# Recognition of SUKH-1 by a nanobody

The target is SUKH-1, an SMI1/KNR4 family protein from Actinomycetes, or possibly one domain of it. Its binding site consists mostly of loops, with contributions from helices and strands, and offers hydrophobic side chains, charged groups and exposed backbone. All structures and binding outcomes here are computed predictions, with no experimental measurement behind them.

Target sequence: MLTDDWLVEWATLLDGATARALRDVVSTYPFEAGEHRIGPATPTADLDGLPPWLPPDLVALHRAVGPVSLPDIGNGWFLHPAADVHTEPDRIADPFEAAVVVFGGDGGGDLYALTLDDGRVLRLADASYLGGVYEGPGIQVVADDLRDFLERLLRAVEAFGDRGRIVGL

Starting nanobody: QVQLQESGGGLVQAGGSLRLSCAASGYPIKYYAVGWYRQAPGKEREFVAAINKSGKTKYADSVKGRFTISRDNAKNTVYLQMNSLKPEDTAVYYCAAFQFGLADADYWGQGTQVTVSS

Predicted structure:
Amino acid sequence: MLTDDWLVEWATLLDGATARALRDVVSTYPFEAGEHRIGPATPTADLDGLPPWLPPDLVALHRAVGPVSLPDIGNGWFLHPAADVHTEPDRIADPFEAAVVVFGGDGGGDLYALTLDDGRVLRLADASYLGGVYEGPGIQVVADDLRDFLERLLRAVEAFGDRGRIVGL
Amino acid sequence: QVQLQESGGGLVQAGGSLRLSCAASGYPIKYYAVGWYRQAPGKEREFVAAINKSGKTKYADSVKGRFTISRDNAKNTVYLQMNSLKPEDTAVYYCAAFQFGLADADYWGQGTQVTVSS
Repeated sequence: MLTDDWLVEWATLLDGATARALRDVVSTYPFEAGEHRIGPATPTADLDGLPPWLPPDLVALHRAVGPVSLPDIGNGWFLHPAADVHTEPDRIADPFEAAVVVFGGDGGGDLYALTLDDGRVLRLADASYLGGVYEGPGIQVVADDLRDFLERLLRAVEAFGDRGRIVGL
Repeated sequence: QVQLQESGGGLVQAGGSLRLSCAASGYPIKYYAVGWYRQAPGKEREFVAAINKSGKTKYADSVKGRFTISRDNAKNTVYLQMNSLKPEDTAVYYCAAFQFGLADADYWGQGTQVTVSS
């Protein structure tokens, strides 16, 4: 169970790592920088509108932190706003069956989802989507739970800033 | 890390077309912005075209309307379609991948020669 205090500290550390990664770049990169944002936290009125089946830790993430957009760091990392949550769960059909909620994605178009039954994090890599159903051989577990996923994300952003390495989730 | 290999160069008459390929291996190209650069003998390497992760493109003024960059992430490849070629387009063409946004390119191919005869 994620606490608001832990999530606020995580967001603070992520913000610092992001600023450090962007501050020291010397670039011949041909594109303008994207907007990098952490938060703001989702207003109470919008939290009240979330589906009742939403995992508690995901509700806590929206309450304490809100959306995250880091388009130019590593692969590009995004945690979606509460408004993007579907009214009904999505499903995985292949390679295994699960009810899921998508909560984020990366700059390559892969998505991240929580399984509703046991709270694992899946990467939906190059998955087909039709009628609320994801499938594909690239769908895989990448973290034990949302906390584990958020810790991995922070480490990936820190590694980018410190050594310029892409660290997969 | 990603490795890049260009192909598709060759000799072509002015007004002709070529399509260059930048094939990636070792990591998915979808995570990189990719640029094409060229270097003619005795000249500095110059920017030609680029495509970012979301598919946004940029072109040097000298090639706008004639060259088109595209990506096929399923084939792990970026293309440069070069139409209406001019002798001034003669150069070694390099593809480059930007591992980090807002940084210099981290990975370069070996280059492919394009020669446009009058």

Numbering is sequential along each chain and follows no antibody scheme. Every substitution is in the binder, and each candidate is built from and compared with the incumbent, the best design so far.

## 1. Candidate F98L

F98, in the binder's CDR3, lies against target T28, Y29 and P30. With leucine in its place, predicted binding is stronger, and F98L is carried forward.

L98 keeps Y29 and P30 but gives up T28, while binder K53 gains a hydrogen bond to the backbone of target N75. A smaller hydrophobic side chain may let the surfaces settle together more closely.

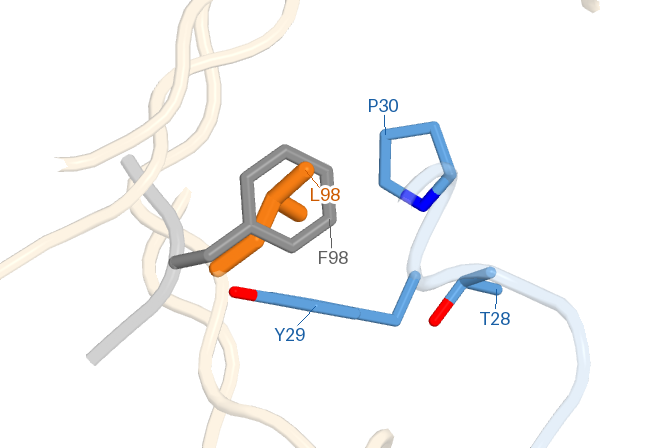
F98L beside target T28, Y29 and P30, with the old side chain gray, the new one orange and target residues blue. Here and below, any dashes link polar atoms that lie close in one sampled model; the text follows the consensus of the predictions, so the two can differ.

## 2. Candidate L98W

The same position, now touching target Y29 and P30, receives tryptophan. Predicted affinity falls sharply, and leucine stays.

No reliable bound structure emerges. Together with the preference for leucine over phenylalanine, this suggests too little room for a large ring.

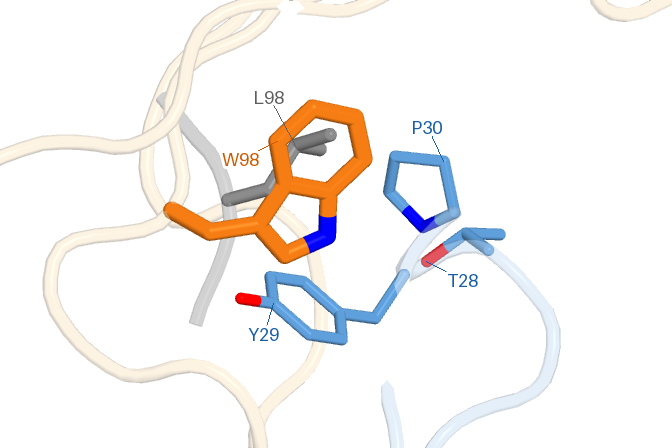
L98W with target T28, Y29 and P30.

## 3. Candidate Y27G, Y32H, T57I, F100Y

In CDR1, Y27 hydrogen-bonds to target N75 and, like Y32, rests on target I166. T57 in CDR2 grazes target F31. F100 in CDR3, as now modelled, sits among target L22, Y29, A33 and D72. The candidate is expected to be a weaker binder and is set aside.

G27 makes no lasting contact, H32 only brushes I166, and binder Q99 loses a hydrogen bond to the backbone of target G164. I57 and Y100 keep their predecessors' contacts. Reduced CDR1 packing is a plausible cause, though no substitution is isolated.

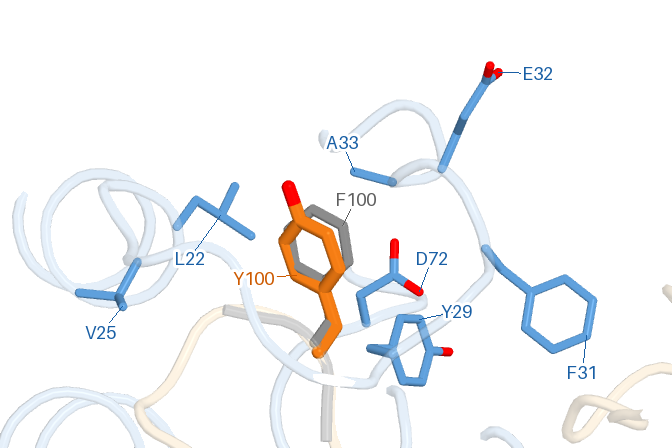
F100Y among target L22, V25, Y29, A33 and D72.

## 4. Candidate K30N, I51V, N52I, K53Y

Binder K30 touches target G108 and forms salt bridges with target D110 and D126, close to the like charge of target R123. In CDR2, I51 skims target F31, N52 leans on it, and K53 hydrogen-bonds to the backbone of target P71, G74 and N75. Predicted binding is much weaker, so the incumbent stands.

The complex cannot be modelled with confidence. Asparagine cannot form salt bridges, and tyrosine cannot replace an ammonium group that donates several hydrogen bonds, so either lysine's removal could contribute.

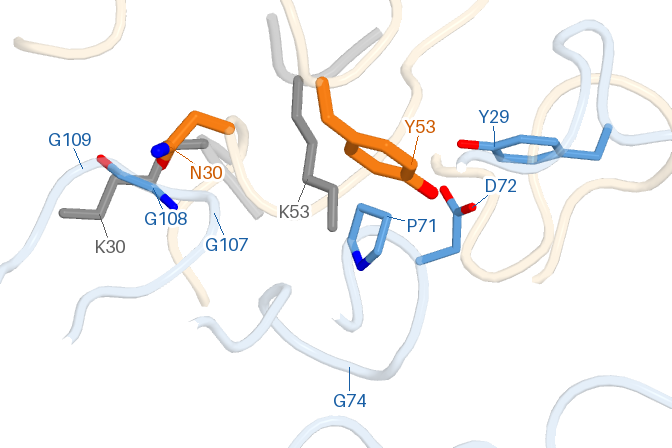
K53Y and K30N laid onto the earlier design's pose, near target P71, G74, G107 and G108.

## 5. Candidate K30I, L98I, L102P, D106P

Binder K30 pairs with the two target aspartates, and L98 covers target Y29 and P30. Further along CDR3, L102 now contacts target F160 and G164, and binder D106 hydrogen-bonds to target T28. These substitutions are expected to reduce affinity and are not kept.

I98 preserves its contacts, but I30 retains only G108, P102 only G164, and P106 merely grazes T28. Binder Y27 and Y32 also leave target I166, and K53 loses its bond to target N75. The missing salt bridges are one likely cost among several.

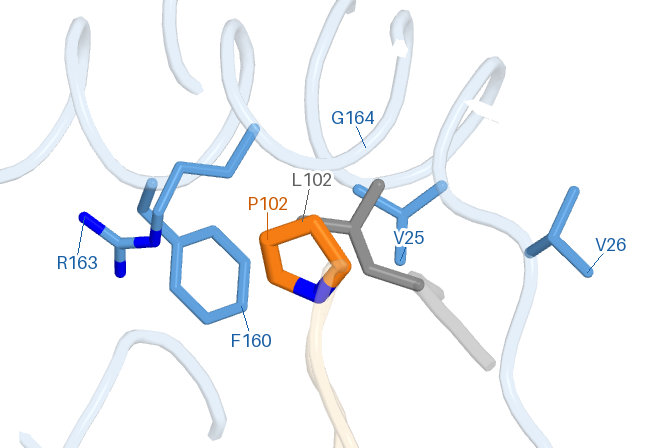
L102P near target F160, R163 and G164.

## 6. Candidate Y32D, A50Y, G101N, L102Y

Binder Y32 rests on target I166, and A50 in CDR2 on target P30 and F31. G101 lightly touches target D24, V25 and V26, while L102 meets target F160 and G164. Predicted affinity decreases steeply, leaving the incumbent in place.

There is no dependable model to inspect. A charge beside I166 or a ring in alanine's small space could each be disruptive, but their effects cannot be separated.

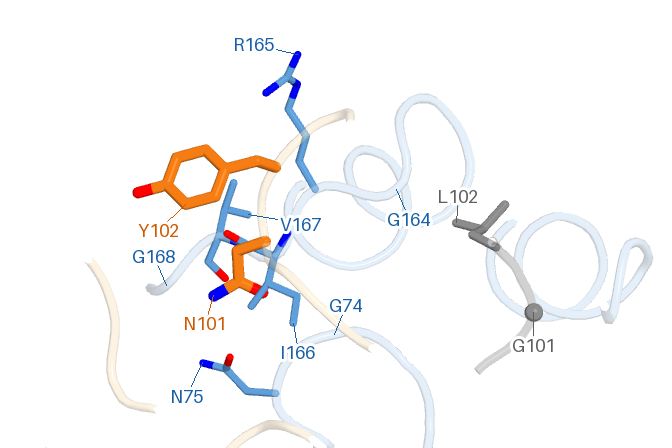
L102Y and G101N laid onto the earlier design's pose, with target G74, N75 and G164 to G168.

## 7. Candidate A33V, I51Q, L102P, D104E

Binder A33, in CDR1, contacts target Y29 and F31, and I51 grazes F31. L102 lies on target F160 and G164, whereas D104 has no steady partner. Predicted affinity rises, and all four substitutions enter the incumbent.

V33 adds target P30, and P102 trades F160 for target R163. Q51 and E104 only brush F31 and R163, respectively. Binder G101 gains a backbone-to-backbone hydrogen bond with target V26. Binder K53 and Q99 pick up packing on target G107 and G74, respectively, although Q99 loses its bond to G164.

Valine may fill a small gap while proline steadies CDR3. Neither can be credited alone, and L102P also appeared in the weaker-ranked candidate 5.

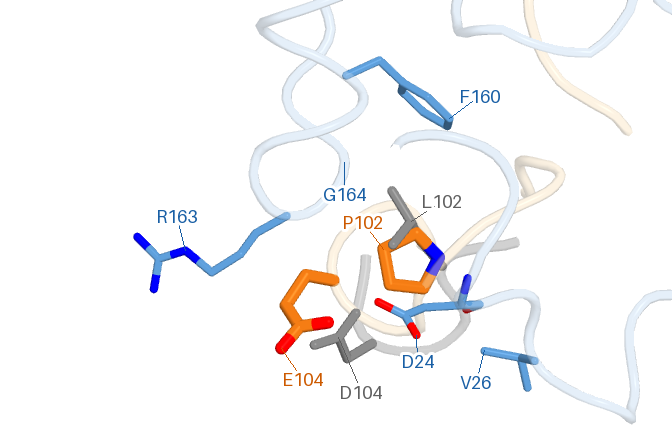
L102P and D104E with target V26, F160, R163 and G164.

## 8. Candidate N52V, K53N, G101R, E104Y

Binder N52 leans on target F31, and K53 holds three target backbone groups while touching G107. G101 bonds to the backbone of target V26, and E104 skims target R163. This is expected to be a far weaker binder, and it is discarded.

Its placement on the target is uncertain. Asparagine probably lacks the reach to serve lysine's partners, though the other substitutions may matter too.

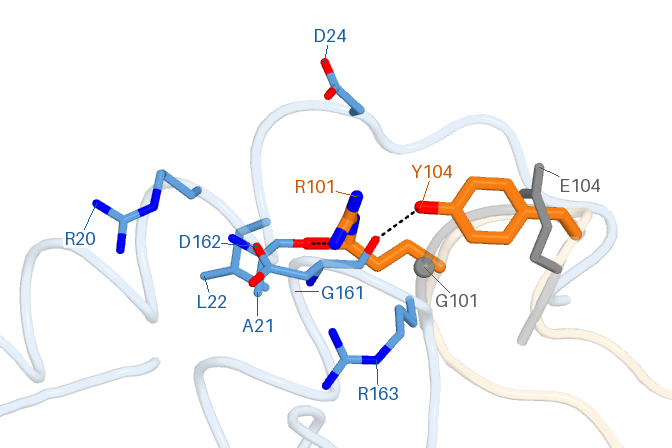
G101R and E104Y near target R20, D24, D162 and R163.

## 9. Candidate K58Y, F100L, G101Q, E104L

K58, in CDR2, hydrogen-bonds to the backbone of target P30 and lies along F31. Binder F100 nestles among target L22, V25, Y29, A33 and D72, G101 pairs with target V26, and E104 is peripheral. Predicted affinity falls a long way, and nothing is retained.

No trustworthy complex results. Leucine may underfill the space around position 100, and tyrosine may not reproduce the K58 bond, but both explanations remain tentative.

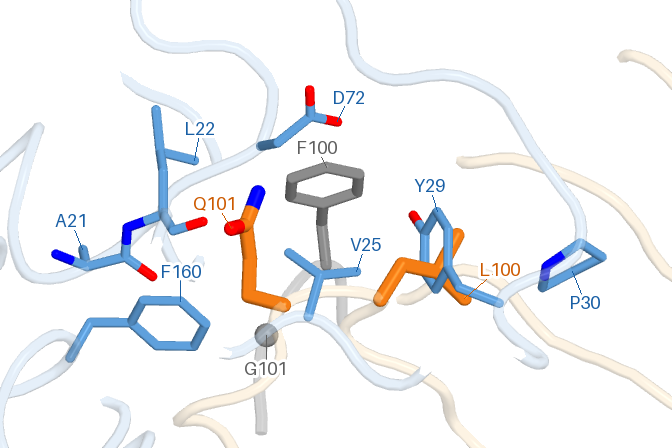
F100L and G101Q laid onto the earlier design's pose, near target L22, V25, Y29 and D72.

## 10. Candidate Y31W, Y32F, L98V, F100I

Binder Y31, in CDR1, contacts target N75, D106 and G108 and hydrogen-bonds to target D106, D110 and R123. Y32 touches target I166, while L98 and F100 both meet target Y29. The set is expected to reduce affinity greatly and is dropped.

The prediction settles on no credible binding arrangement. Tryptophan lacks tyrosine's hydroxyl, which can both donate and accept hydrogen bonds, and the two smaller CDR3 side chains may leave gaps.

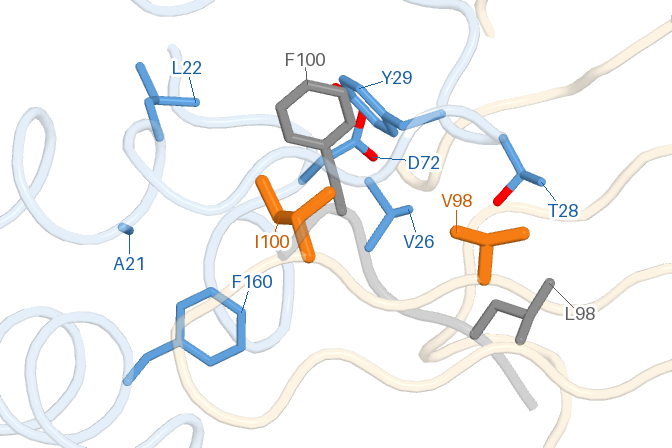
F100I and L98V near target L22, V26, T28, Y29 and D72.

## 11. Candidate S54G, D106N

S54, in CDR2, has no consistent target contact, and binder D106 now just reaches target V26. The pair is expected to enhance affinity and joins the incumbent.

G54 remains out of contact, N106 brushes target V26 and T28, and binder K30 no longer crowds target R123. These small differences do not clearly explain the gain. Glycine might ease a turn, or removing a negative charge might suit this acidic target.

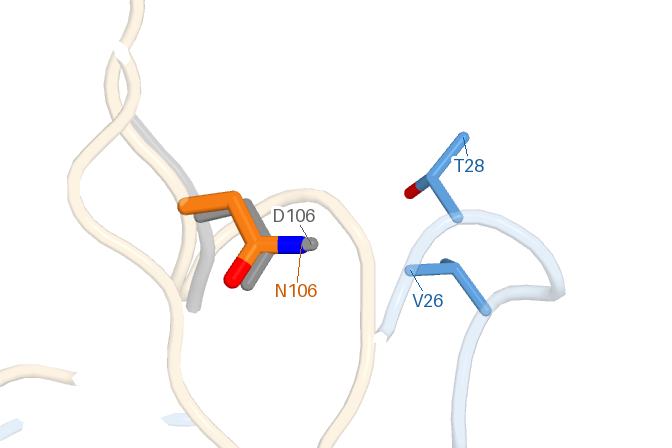
D106N beside target V26 and T28.

## 12. Candidate Q51H

Binder Q51 makes only glancing contact with target F31. With histidine, predicted affinity is essentially unchanged, and glutamine remains.

H51 touches F31 just as lightly, suggesting that this side chain contributes little directly.

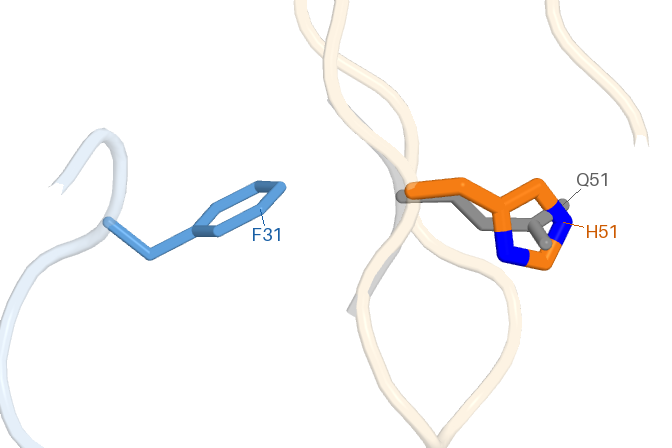
Q51H beside target F31.

## 13. Candidate K53R, F100Y, A103G, N106D

Binder K53 engages the backbone of target P71, G74 and N75 and touches G107. F100 occupies its largely hydrophobic niche, while A103 and N106 graze target V26. Predicted binding is far weaker, so the incumbent is unchanged.

R53 keeps the hydrogen bonds but loses G107, Y100 and G103 keep their contacts, and binder D106 lies against target S27. Binder Q99 disengages from target G74, and P102 from target R163. Burying a hydroxyl or restoring a negative charge may be costly, but the contacts hardly account for so large a decline.

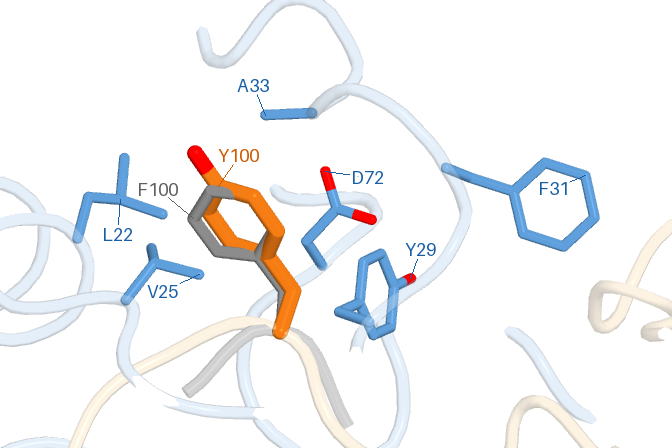
F100Y with target L22, V25, Y29, A33 and D72.

## 14. Candidate Y27L, A50G, G101R, A105Y

Binder Y27 hydrogen-bonds to target N75 and lies against it and I166. A50 supports target P30 and F31, G101 pairs with target V26, and A105 in CDR3 touches target F160 and G164. Predicted affinity decreases, and the candidate is rejected.

R101 forms a salt bridge with target D24, bonds to the backbone of target R20 and G161, and touches F160. Y105 shifts to target R165 and I166, and binder F100 takes over the V26 bond. However, L27 loses steady contact, G50 scarcely reaches F31, and binder K30 again approaches target R123. The new interactions apparently fail to offset the losses.

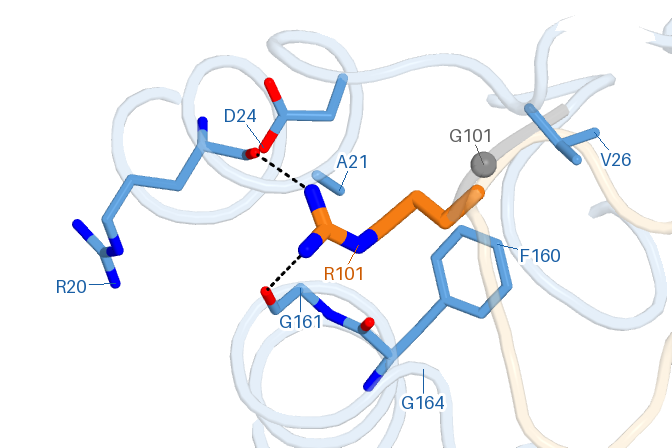
G101R near target R20, D24, V26, F160 and G161.

## 15. Candidate V33L

Binder V33 sits against target Y29, P30 and F31. Lengthening it to leucine is expected to give a much weaker binder, and valine stays.

L33 still touches all three, but binder A50 loses P30 and F31, and L98 loses P30. The longer side chain probably props the surfaces apart.

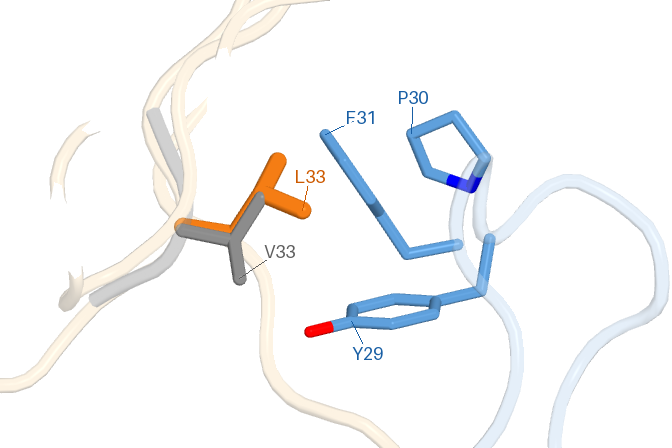
V33L against target Y29, P30 and F31.

## What the target wants from a binder

Candidate 11 is the best overall, carrying A33V, I51Q, S54G, F98L, L102P, D104E and D106N. Its interface is confidently modelled, and its predicted binding is much stronger than that of the starting nanobody.

Final nanobody: QVQLQESGGGLVQAGGSLRLSCAASGYPIKYYVVGWYRQAPGKEREFVAAQNKGGKTKYADSVKGRFTISRDNAKNTVYLQMNSLKPEDTAVYYCAALQFGPAEANYWGQGTQVTVSS

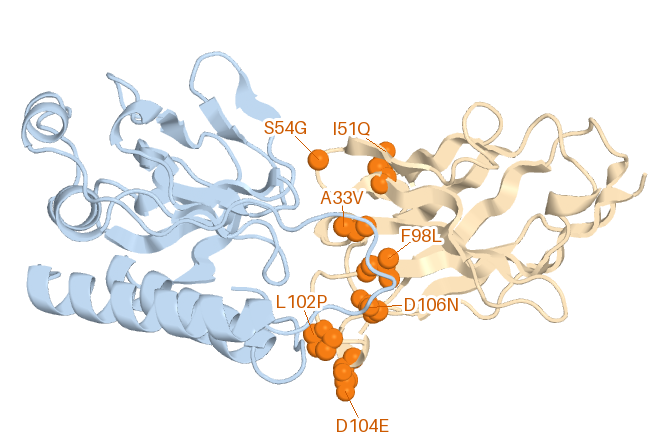
The final complex, with the target pale blue, the binder pale orange and side chains that differ from the start as orange spheres.

The predictions favor closely fitted hydrophobic side chains around target Y29, P30 and F31: valine at binder position 33 and leucine at 98, supported by A50 and framework F47. Single substitutions show that extra bulk at 33 or 98 sharply lowers predicted affinity.

The remaining preferences rest on combined substitutions and are less certain. They favor phenylalanine at binder position 100, near target L22, V25 and Y29, and tyrosine at 27 for target N75 and I166. Binder K30 and Y31 supply positive charge and a hydroxyl to the target's aspartate cluster, while K53, K58 and G101 bond to exposed target backbone. The models argue against giving up these contacts or trading them for new ones at the rim.